The starting design was a nanobody set against small ribosomal subunit protein bS6 from the Microgenomates group, with CDR2 resting on the target's β-sheet and CDR3 running along one of its strands.

Target sequence: MIILQLQKMSYNLTLVLKSTLNTEDRKKISQKVKSNFDKAKITQSDWGQKALAYPIKREASGVFINMDIETEERLKSDFEKTLNSDSNILRHLLIRTN

Starting nanobody: QVQLVESGGGLVQAGGSLRLSCAVSGRTSNIDLMGWFRQAPGKEREFVATIVEILGINLYADSVKGRFTISRDTAKNMVFLQMNSLKIEDTALYYCAVGRPKDSYSFDWETDPDYWGQGTQVTVSS

Predicted starting complex, target first:
């Protein structure tokens, strides 16, 4: 019997979205972000609207979505560029945890 | 340069508590993330908790949520990890680490840590 070793990578992704987005738009954004991961286990936590420590793009609050991501694949090379190009994402922070 | 010195480790019975401290000295004005990691013998280093100052949030590994609390005393340049309800599987060498996202958007604890401490041992007995 041959046992394959798979290299797993763990990330935490925090998204800070515009607080003016309705629920459907928030869901579309989170689904678009998740589509960048193939064969990943993603645990999403919706933290709701929170005051920001500093204003971001003149916004004093944002909607926080947190994702724990376990994947066997490297992130696509343009993943962060894709996040940065979405004007509804005020900020993100990607932390590799392993 | 930043220097990190962990303390507060020791031997404790399961169900007990310990408080780890990390003294942070040197040029600290550019530190945005402060975190705790642990490594048991023969295992990979594992994320435990971090303070993300720029976002005003704390993050925890699922294995420690509800039991561990990370905090900071900015006046004393200290980072703490309060560990309650300790389990045998919490036995490990605990490291403090600090860093700054290189482009303000990402941080990789495998390749990007600016500074690590030497670690403090936590041993949980039954």
């Amino acid at each position: 019997m041959i046992i394959l070793q798979l290299q797993k990578m763990s990330y935490n992704l925090t998204l800070v979205l515009k607080s003016t987005l309705n629920t459907e738009d928030r869901k579309k954004i989170s689904q678009k972000v998740k589509s960048n991961f193939d064969k990943a286990k993603i645990t999403q936590s919706d933290w709701g609207q929170k005051a920001l420590a500093y204003p971001i793009k003149r916004e004093a609050s944002g909607v926080f979505i947190n994702m724990d991501i376990e994947t066997e694949e490297r992130l696509k090379s343009d993943f962060e560029k894709t996040l940065n190009s979405d004007s509804n994402i005020l900020r993100h922070l990607l932390i590799r945890t392993n | 340069q930043v220097q990190l010195v962990e303390s507060g480790g020791g031997l404790v019975q399961a169900g007990g508590s310990l408080r780890l401290s990390c003294a942070v000295s040197g040029r600290t004005s550019n530190i945005d993330l402060m975190g705790w990691f642990r490594q048991a013998p023969g295992k990979e280093r594992e994320f435990v908790a971090t303070i993300v100052e720029i976002l005003g949030i704390n993050l925890y590994a699922d294995s420690v949520k509800g039991r561990f609390t990370i905090s900071r005393d900015t006046a004393k340049n200290m980072v703490f990890l309060q560990m309650n309800s300790l389990k045998i599987e919490d036995t490990a060498l605990y490291y403090c680490a600090v860093g700054r996202p290189k482009d303000s958007y990402s941080f990789d604890w495998e390749t990007d840590p600016d500074y690590w401490g030497q670690g403090t041992q936590v041993t949980v007995s039954s």

All structures and binding outcomes here are computed predictions, not measurements. Numbering is sequential along each chain and follows no antibody scheme.

In CDR2, L55, I57 and L59 covered a largely hydrophobic patch including target W47, F64 and L93. In CDR3, the backbone of Y105 hydrogen-bonded to that of target L94, and F107 paired likewise with target L94 and R96. Each step modified the best nanobody so far, called the reference.

Step 1 combined I57W and S104W. I57 had rested on target W47 and F64, while S104 had a backbone hydrogen bond with target R91. Predicted affinity fell, and the pair was dropped. W57 kept only target W47, and W104 found no stable partner. Tryptophan may have been too bulky at either site.

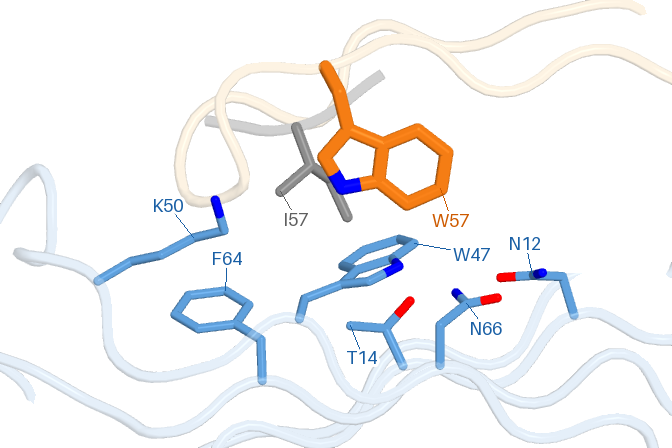
I57W near target W47 and F64, with the old side chain gray, the new one orange and target residues blue. Each close-up shows one of several predicted models, with close polar atoms joined by dashes; the text follows the consensus of the predictions, so the two can differ.

Step 2 tried P101W, at a CDR3 proline touching target L93. Predicted affinity hardly moved, so proline stayed. W101 lay against target R91 and binder Y105 reached target K57, but binder I54 lost target R91, among other changes. Gains and losses plausibly cancelled.

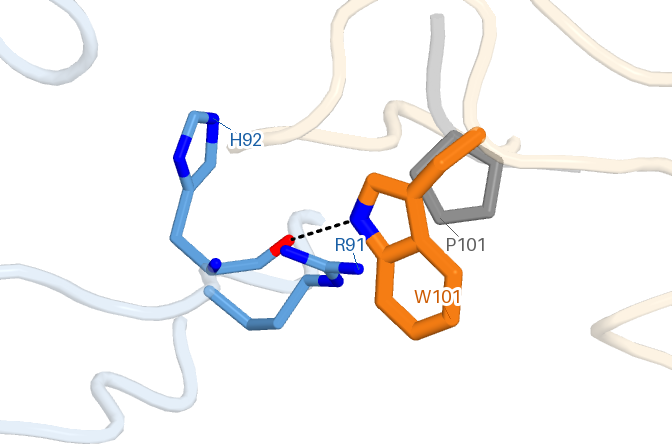
P101W near target R91 and H92, with the old binder overlaid on the new pose.

In step 3, I54L altered a CDR2 residue lying against target Y54 and R91. The predicted effect was neutral, and the reference stood. Leucine kept both partners and added target L52 and I56, while binder L55 lost target R91. Reshaping this hydrocarbon side chain apparently offered little.

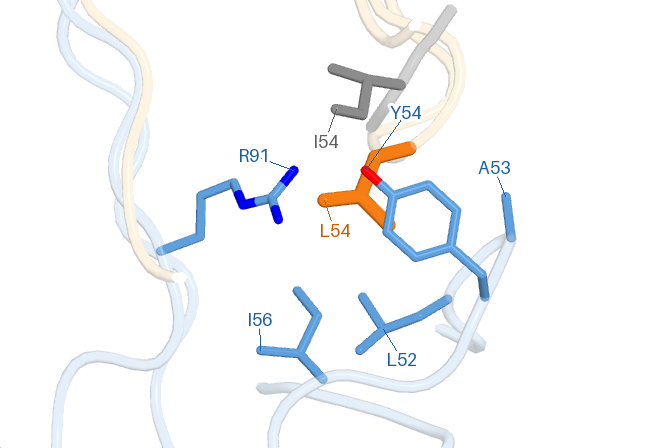
I54L among target L52, Y54, I56 and R91.

Step 4 paired V52I with L55F in CDR2. V52 had only grazed target L93 and I95, whereas L55 contacted target T14, F64, R91 and L93. This was a poorer predicted binder and was set aside. I52 settled on target L93, and F55 exchanged target R91 for V16. Binder I54 and I57 also lost contacts, suggesting that the added bulk disturbed the loop.

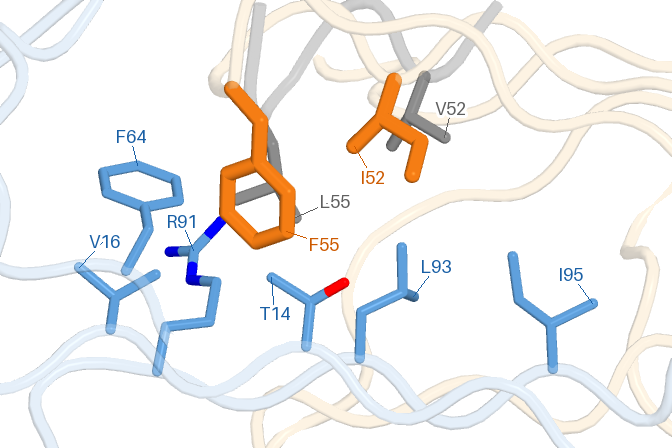
V52I and L55F with target T14, V16, F64 and L93.

Step 5 made D108V in CDR3, where aspartate had leaned on target R96. Expected affinity stayed level, and valine was not kept. It touched target Y11 and L94, suitable nonpolar partners, but contacts lost by binder L55 and I57 may have offset that.

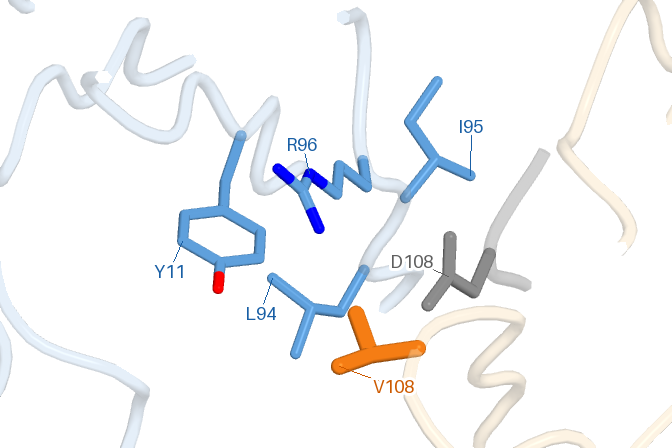
D108V beside target Y11, L94 and R96.

S104L and Y105I made up step 6. S104 had the hydrogen bond with target R91, and Y105 lay on target H92 while pairing with the L94 backbone. The pair was predicted to diminish binding and was discarded. Both new residues merely brushed the target, and those hydrogen bonds vanished, a likely cost that cannot be assigned to either replacement alone.

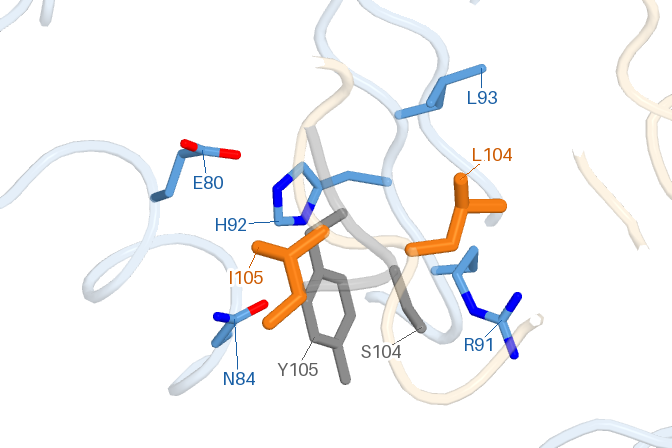
S104L and Y105I near target N84, R91 and H92.

Step 7 tested Y105S by itself, removing the ring that sat on target H92. The predicted effect was negative, so tyrosine remained. Serine only skimmed target L90 and R91, and both it and binder F107 lacked the backbone bond to target L94. In this setting, the ring seems to have helped align the strands.

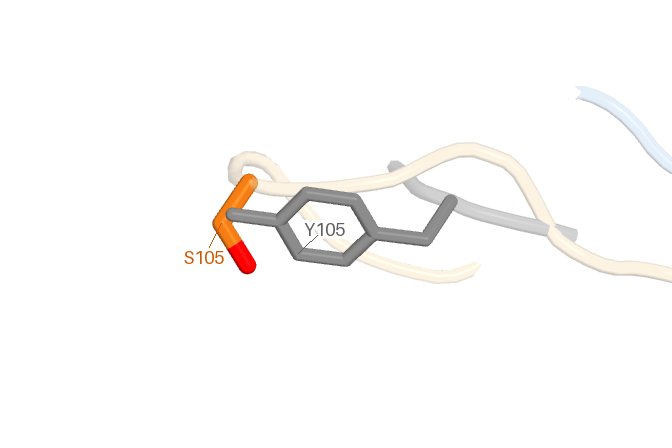
Y105S, with the old binder superimposed on the new pose.

Step 8 introduced L59G and F107G. L59 had touched target N12 and W47, and F107 had paired with target L94 and R96. The glycines were expected to reduce affinity and were not retained. The nanobody shifted, G59 made only glancing contact with target I95, and G107 kept just the bond to target L94. Lost packing and a floppier backbone could both have contributed.

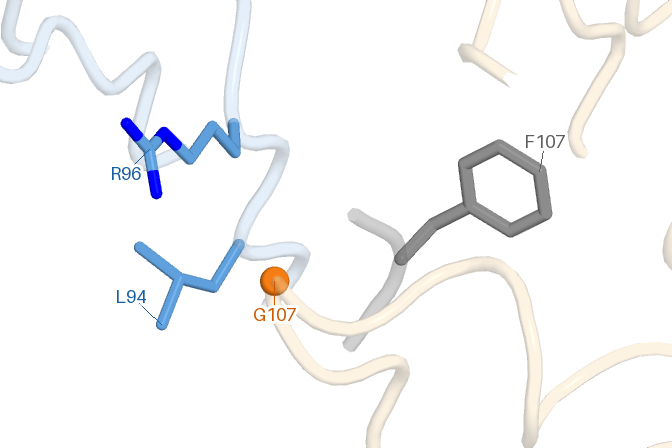
F107G alongside target L94 and R96.

Step 9 brought S106Y and D108S into CDR3. S106 had scarcely reached target E80, L93 and L94, while D108 touched target R96. Predicted affinity was about the same, leaving the reference in place. Y106 met target R91 and H92, and S108 hydrogen-bonded to target E80, but CDR2 shed contacts, perhaps balancing the gains.

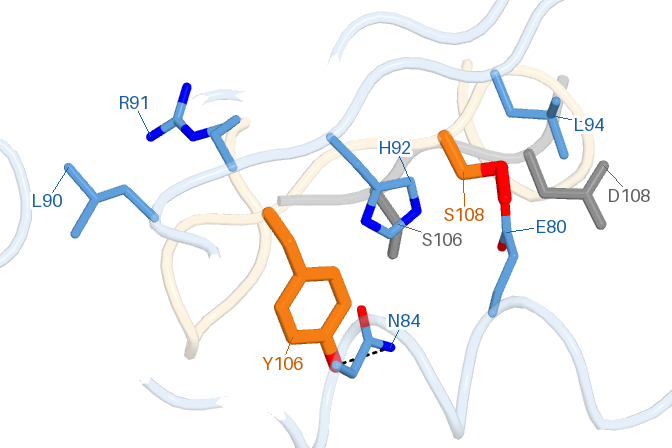
S106Y and D108S near target E80, R91 and H92, with the old binder overlaid on the new pose.

Step 10 joined E53V, at a CDR2 residue grazing target A53, to Y105S, which again removed the ring from target H92. No real change in affinity was predicted, and neither was adopted. V53 stayed peripheral, and S105 touched target R91 without bonding to target L94. Binder S106 took up target H92, which may explain why losing tyrosine was tolerated here.

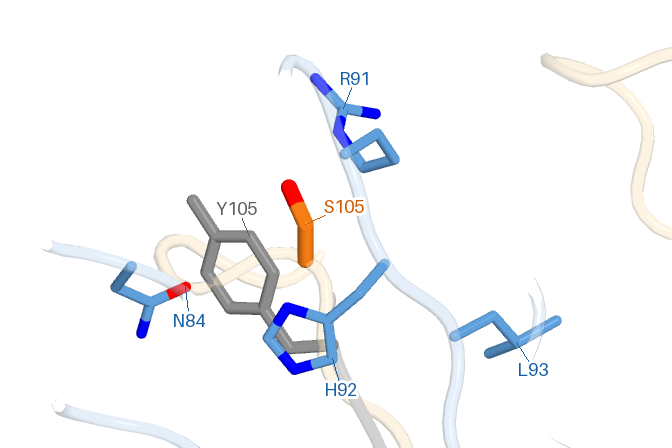
Y105S with target N84, R91, H92 and L93.

Step 11 combined L33Y, at a CDR1 residue touching target I95, with Y105F, which removed the hydroxyl from the ring on target H92. This was a comparable predicted binder, and the reference held. Y33 had no lasting contact, while F105 rested on target L93 and preserved the backbone bond to L94. The hydroxyl appeared dispensable for that pairing.

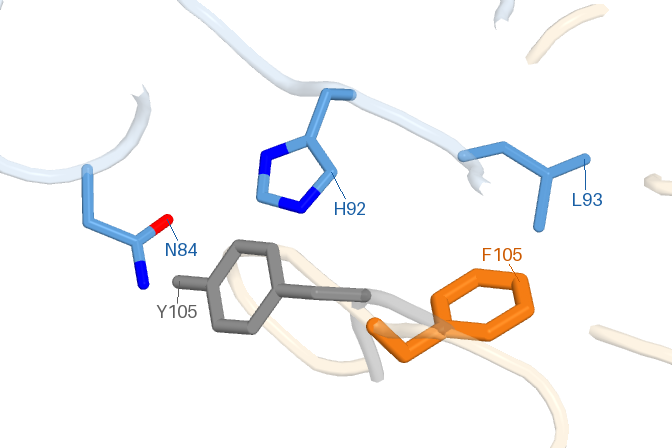
Y105F beside target N84, H92 and L93.

In step 12, I54D put an acid where isoleucine had touched target Y54 and R91. Predicted affinity rose, and this became the reference. D54 still contacted target Y54 and now formed a salt bridge with target R91, while binder F47 gained a backbone bond to target T97. Since leucine had made little difference, complementing the arginine's positive charge is the likely reason.

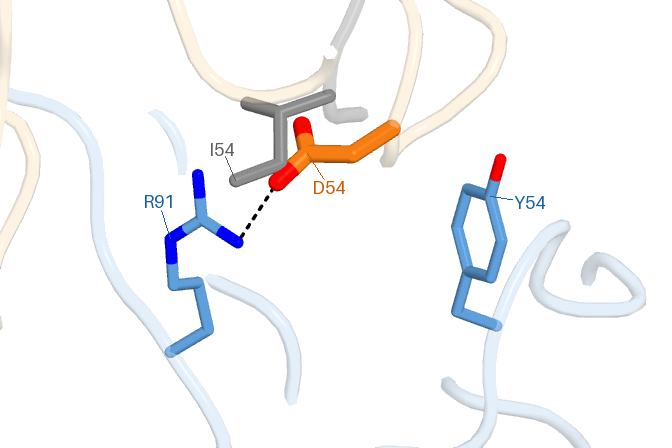
I54D with target Y54 and R91.

Step 13 tried L59H and S106T. In the new reference, L59 lay on target W47 and S106 hydrogen-bonded to target E80. Predicted affinity fell sharply, and both were rejected. H59 left target W47 for N12 and I95, hydrogen-bonding to the asparagine, and T106 bonded to target E80 and H92. Binder F47 lost its backbone bond. Removing leucine from the tryptophan may have been costly, though the contacts do not explain so large a drop.

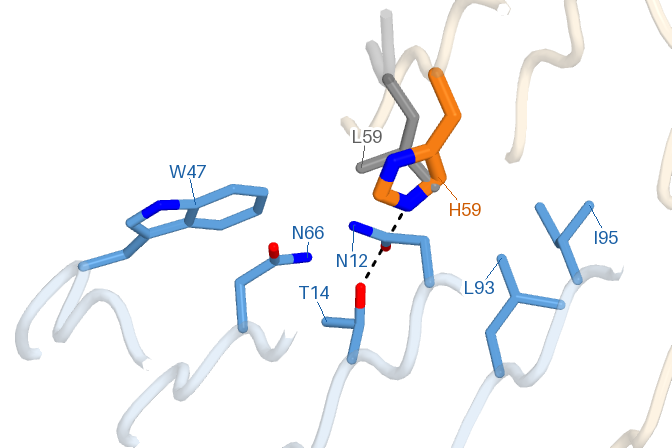
L59H among target N12, W47 and I95.

Step 14, D54W, replaced the aspartate that touched target Y54 and paired with target R91. The predicted effect was negative, so aspartate stayed. W54 lay against target R91 and L93 in a shifted pose. Losing the salt bridge and accommodating a large ring probably both mattered.

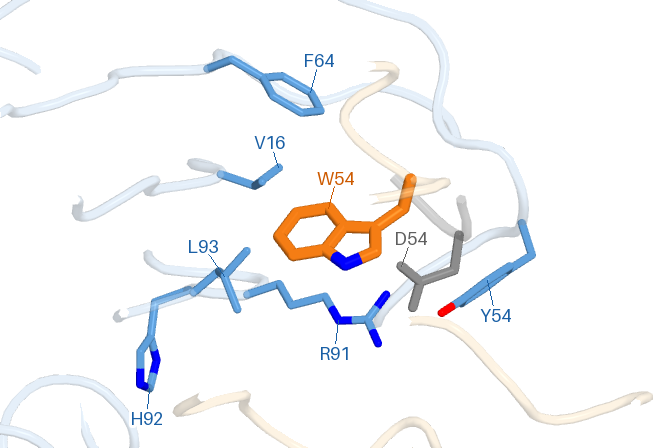
D54W near target Y54, R91 and L93.

Step 15 coupled G56E, at a CDR2 glycine with no consistent contact, with S106Y, at the serine bonded to target E80. The pair was predicted to boost binding and was carried forward. E56 reached target A53, Y106 lay on target L94 and R96, and binder L55, I57 and L59 picked up sheet contacts, though some others were lost. Broader packing may have helped, but neither replacement was tested alone.

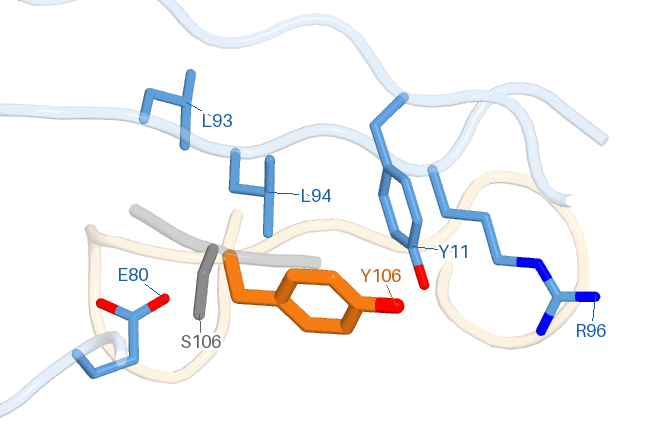
S106Y beside target E80, L94 and R96.

Step 16 made L55Y and E56M. L55 had contacted target F64, R91 and L93, and E56 target A53. The result, a far poorer predicted binder, was discarded. Y55 gave up target F64 and hydrogen-bonded to the backbone of target H92, while M56 stayed on target A53. As in step 4, an aromatic ring may have fitted position 55 badly, although the lost negative charge could also matter.

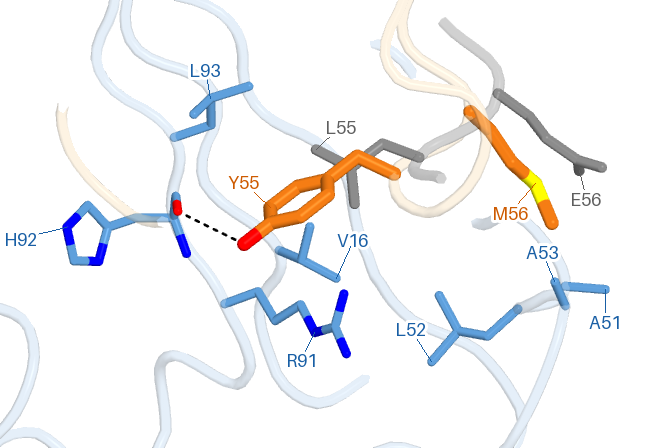
L55Y and E56M with target A53, R91, H92 and L93.

Step 17 brought S104E and P113A to CDR3. S104 had its backbone hydrogen bond with target R91, and P113 had no regular partner. Together they were expected to enhance affinity, and both entered the reference. E104 kept that bond, A113 stayed uninvolved, and binder F107 gained contact with target I95. An acid near arginine or a relaxed loop might help, but no new salt bridge appeared and the cause is unclear.

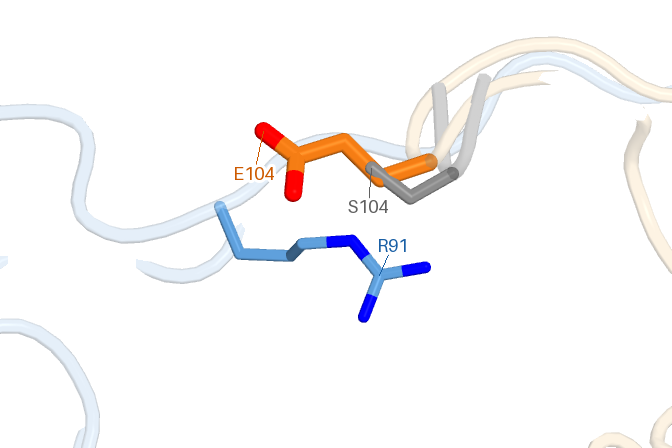
S104E next to target R91.

Step 18 tested Y105K and Y106I. Y105 had touched target H92 and paired with L94, while Y106 covered target L94 and R96. Predicted affinity fell, so both tyrosines stayed. I106 found target Y11, L75, L94 and E80, but K105 hardly engaged, and binder E104 lost its bond to target R91. Loosened strand pairing is a plausible cause.

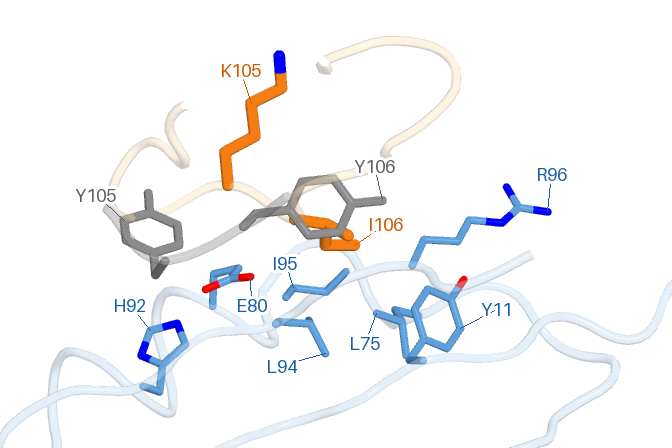
Y105K and Y106I near target Y11, E80, H92 and L94.

The best design came from step 17 and carried I54D, G56E, S104E, S106Y and P113A. It was a far better predicted binder than the start, with a confidently modelled interface.

Final nanobody: QVQLVESGGGLVQAGGSLRLSCAVSGRTSNIDLMGWFRQAPGKEREFVATIVEDLEINLYADSVKGRFTISRDTAKNMVFLQMNSLKIEDTALYYCAVGRPKDEYYFDWETDADYWGQGTQVTVSS

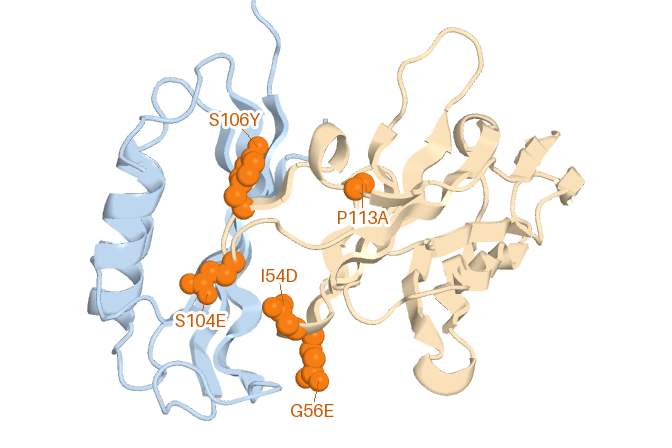
The final complex, with the target pale blue, the binder pale orange and side chains changed from the start as orange spheres.

For this target, the predictions favor a small acid at binder position 54, facing target R91 and Y54, the only gain traced to a single replacement. They favor keeping aliphatic side chains at binder 55, 57 and 59 over target W47, F64 and L93. In CDR3, they favor backbone pairing with target L94 and R96, supported by an aromatic residue at binder 105 and with F107 retained. Binder E56 with Y106, and E104 with A113, are supported only as pairs.

The predictions argue against tryptophan at binder 54 and usually against removing the ring at 105. Aromatics at binder 55 or 57, histidine at 59 and glycines at 59 and 107 also look best avoided, although that evidence comes from combined replacements. New contacts that displaced the existing sheet packing or strand pairing generally did not raise predicted affinity.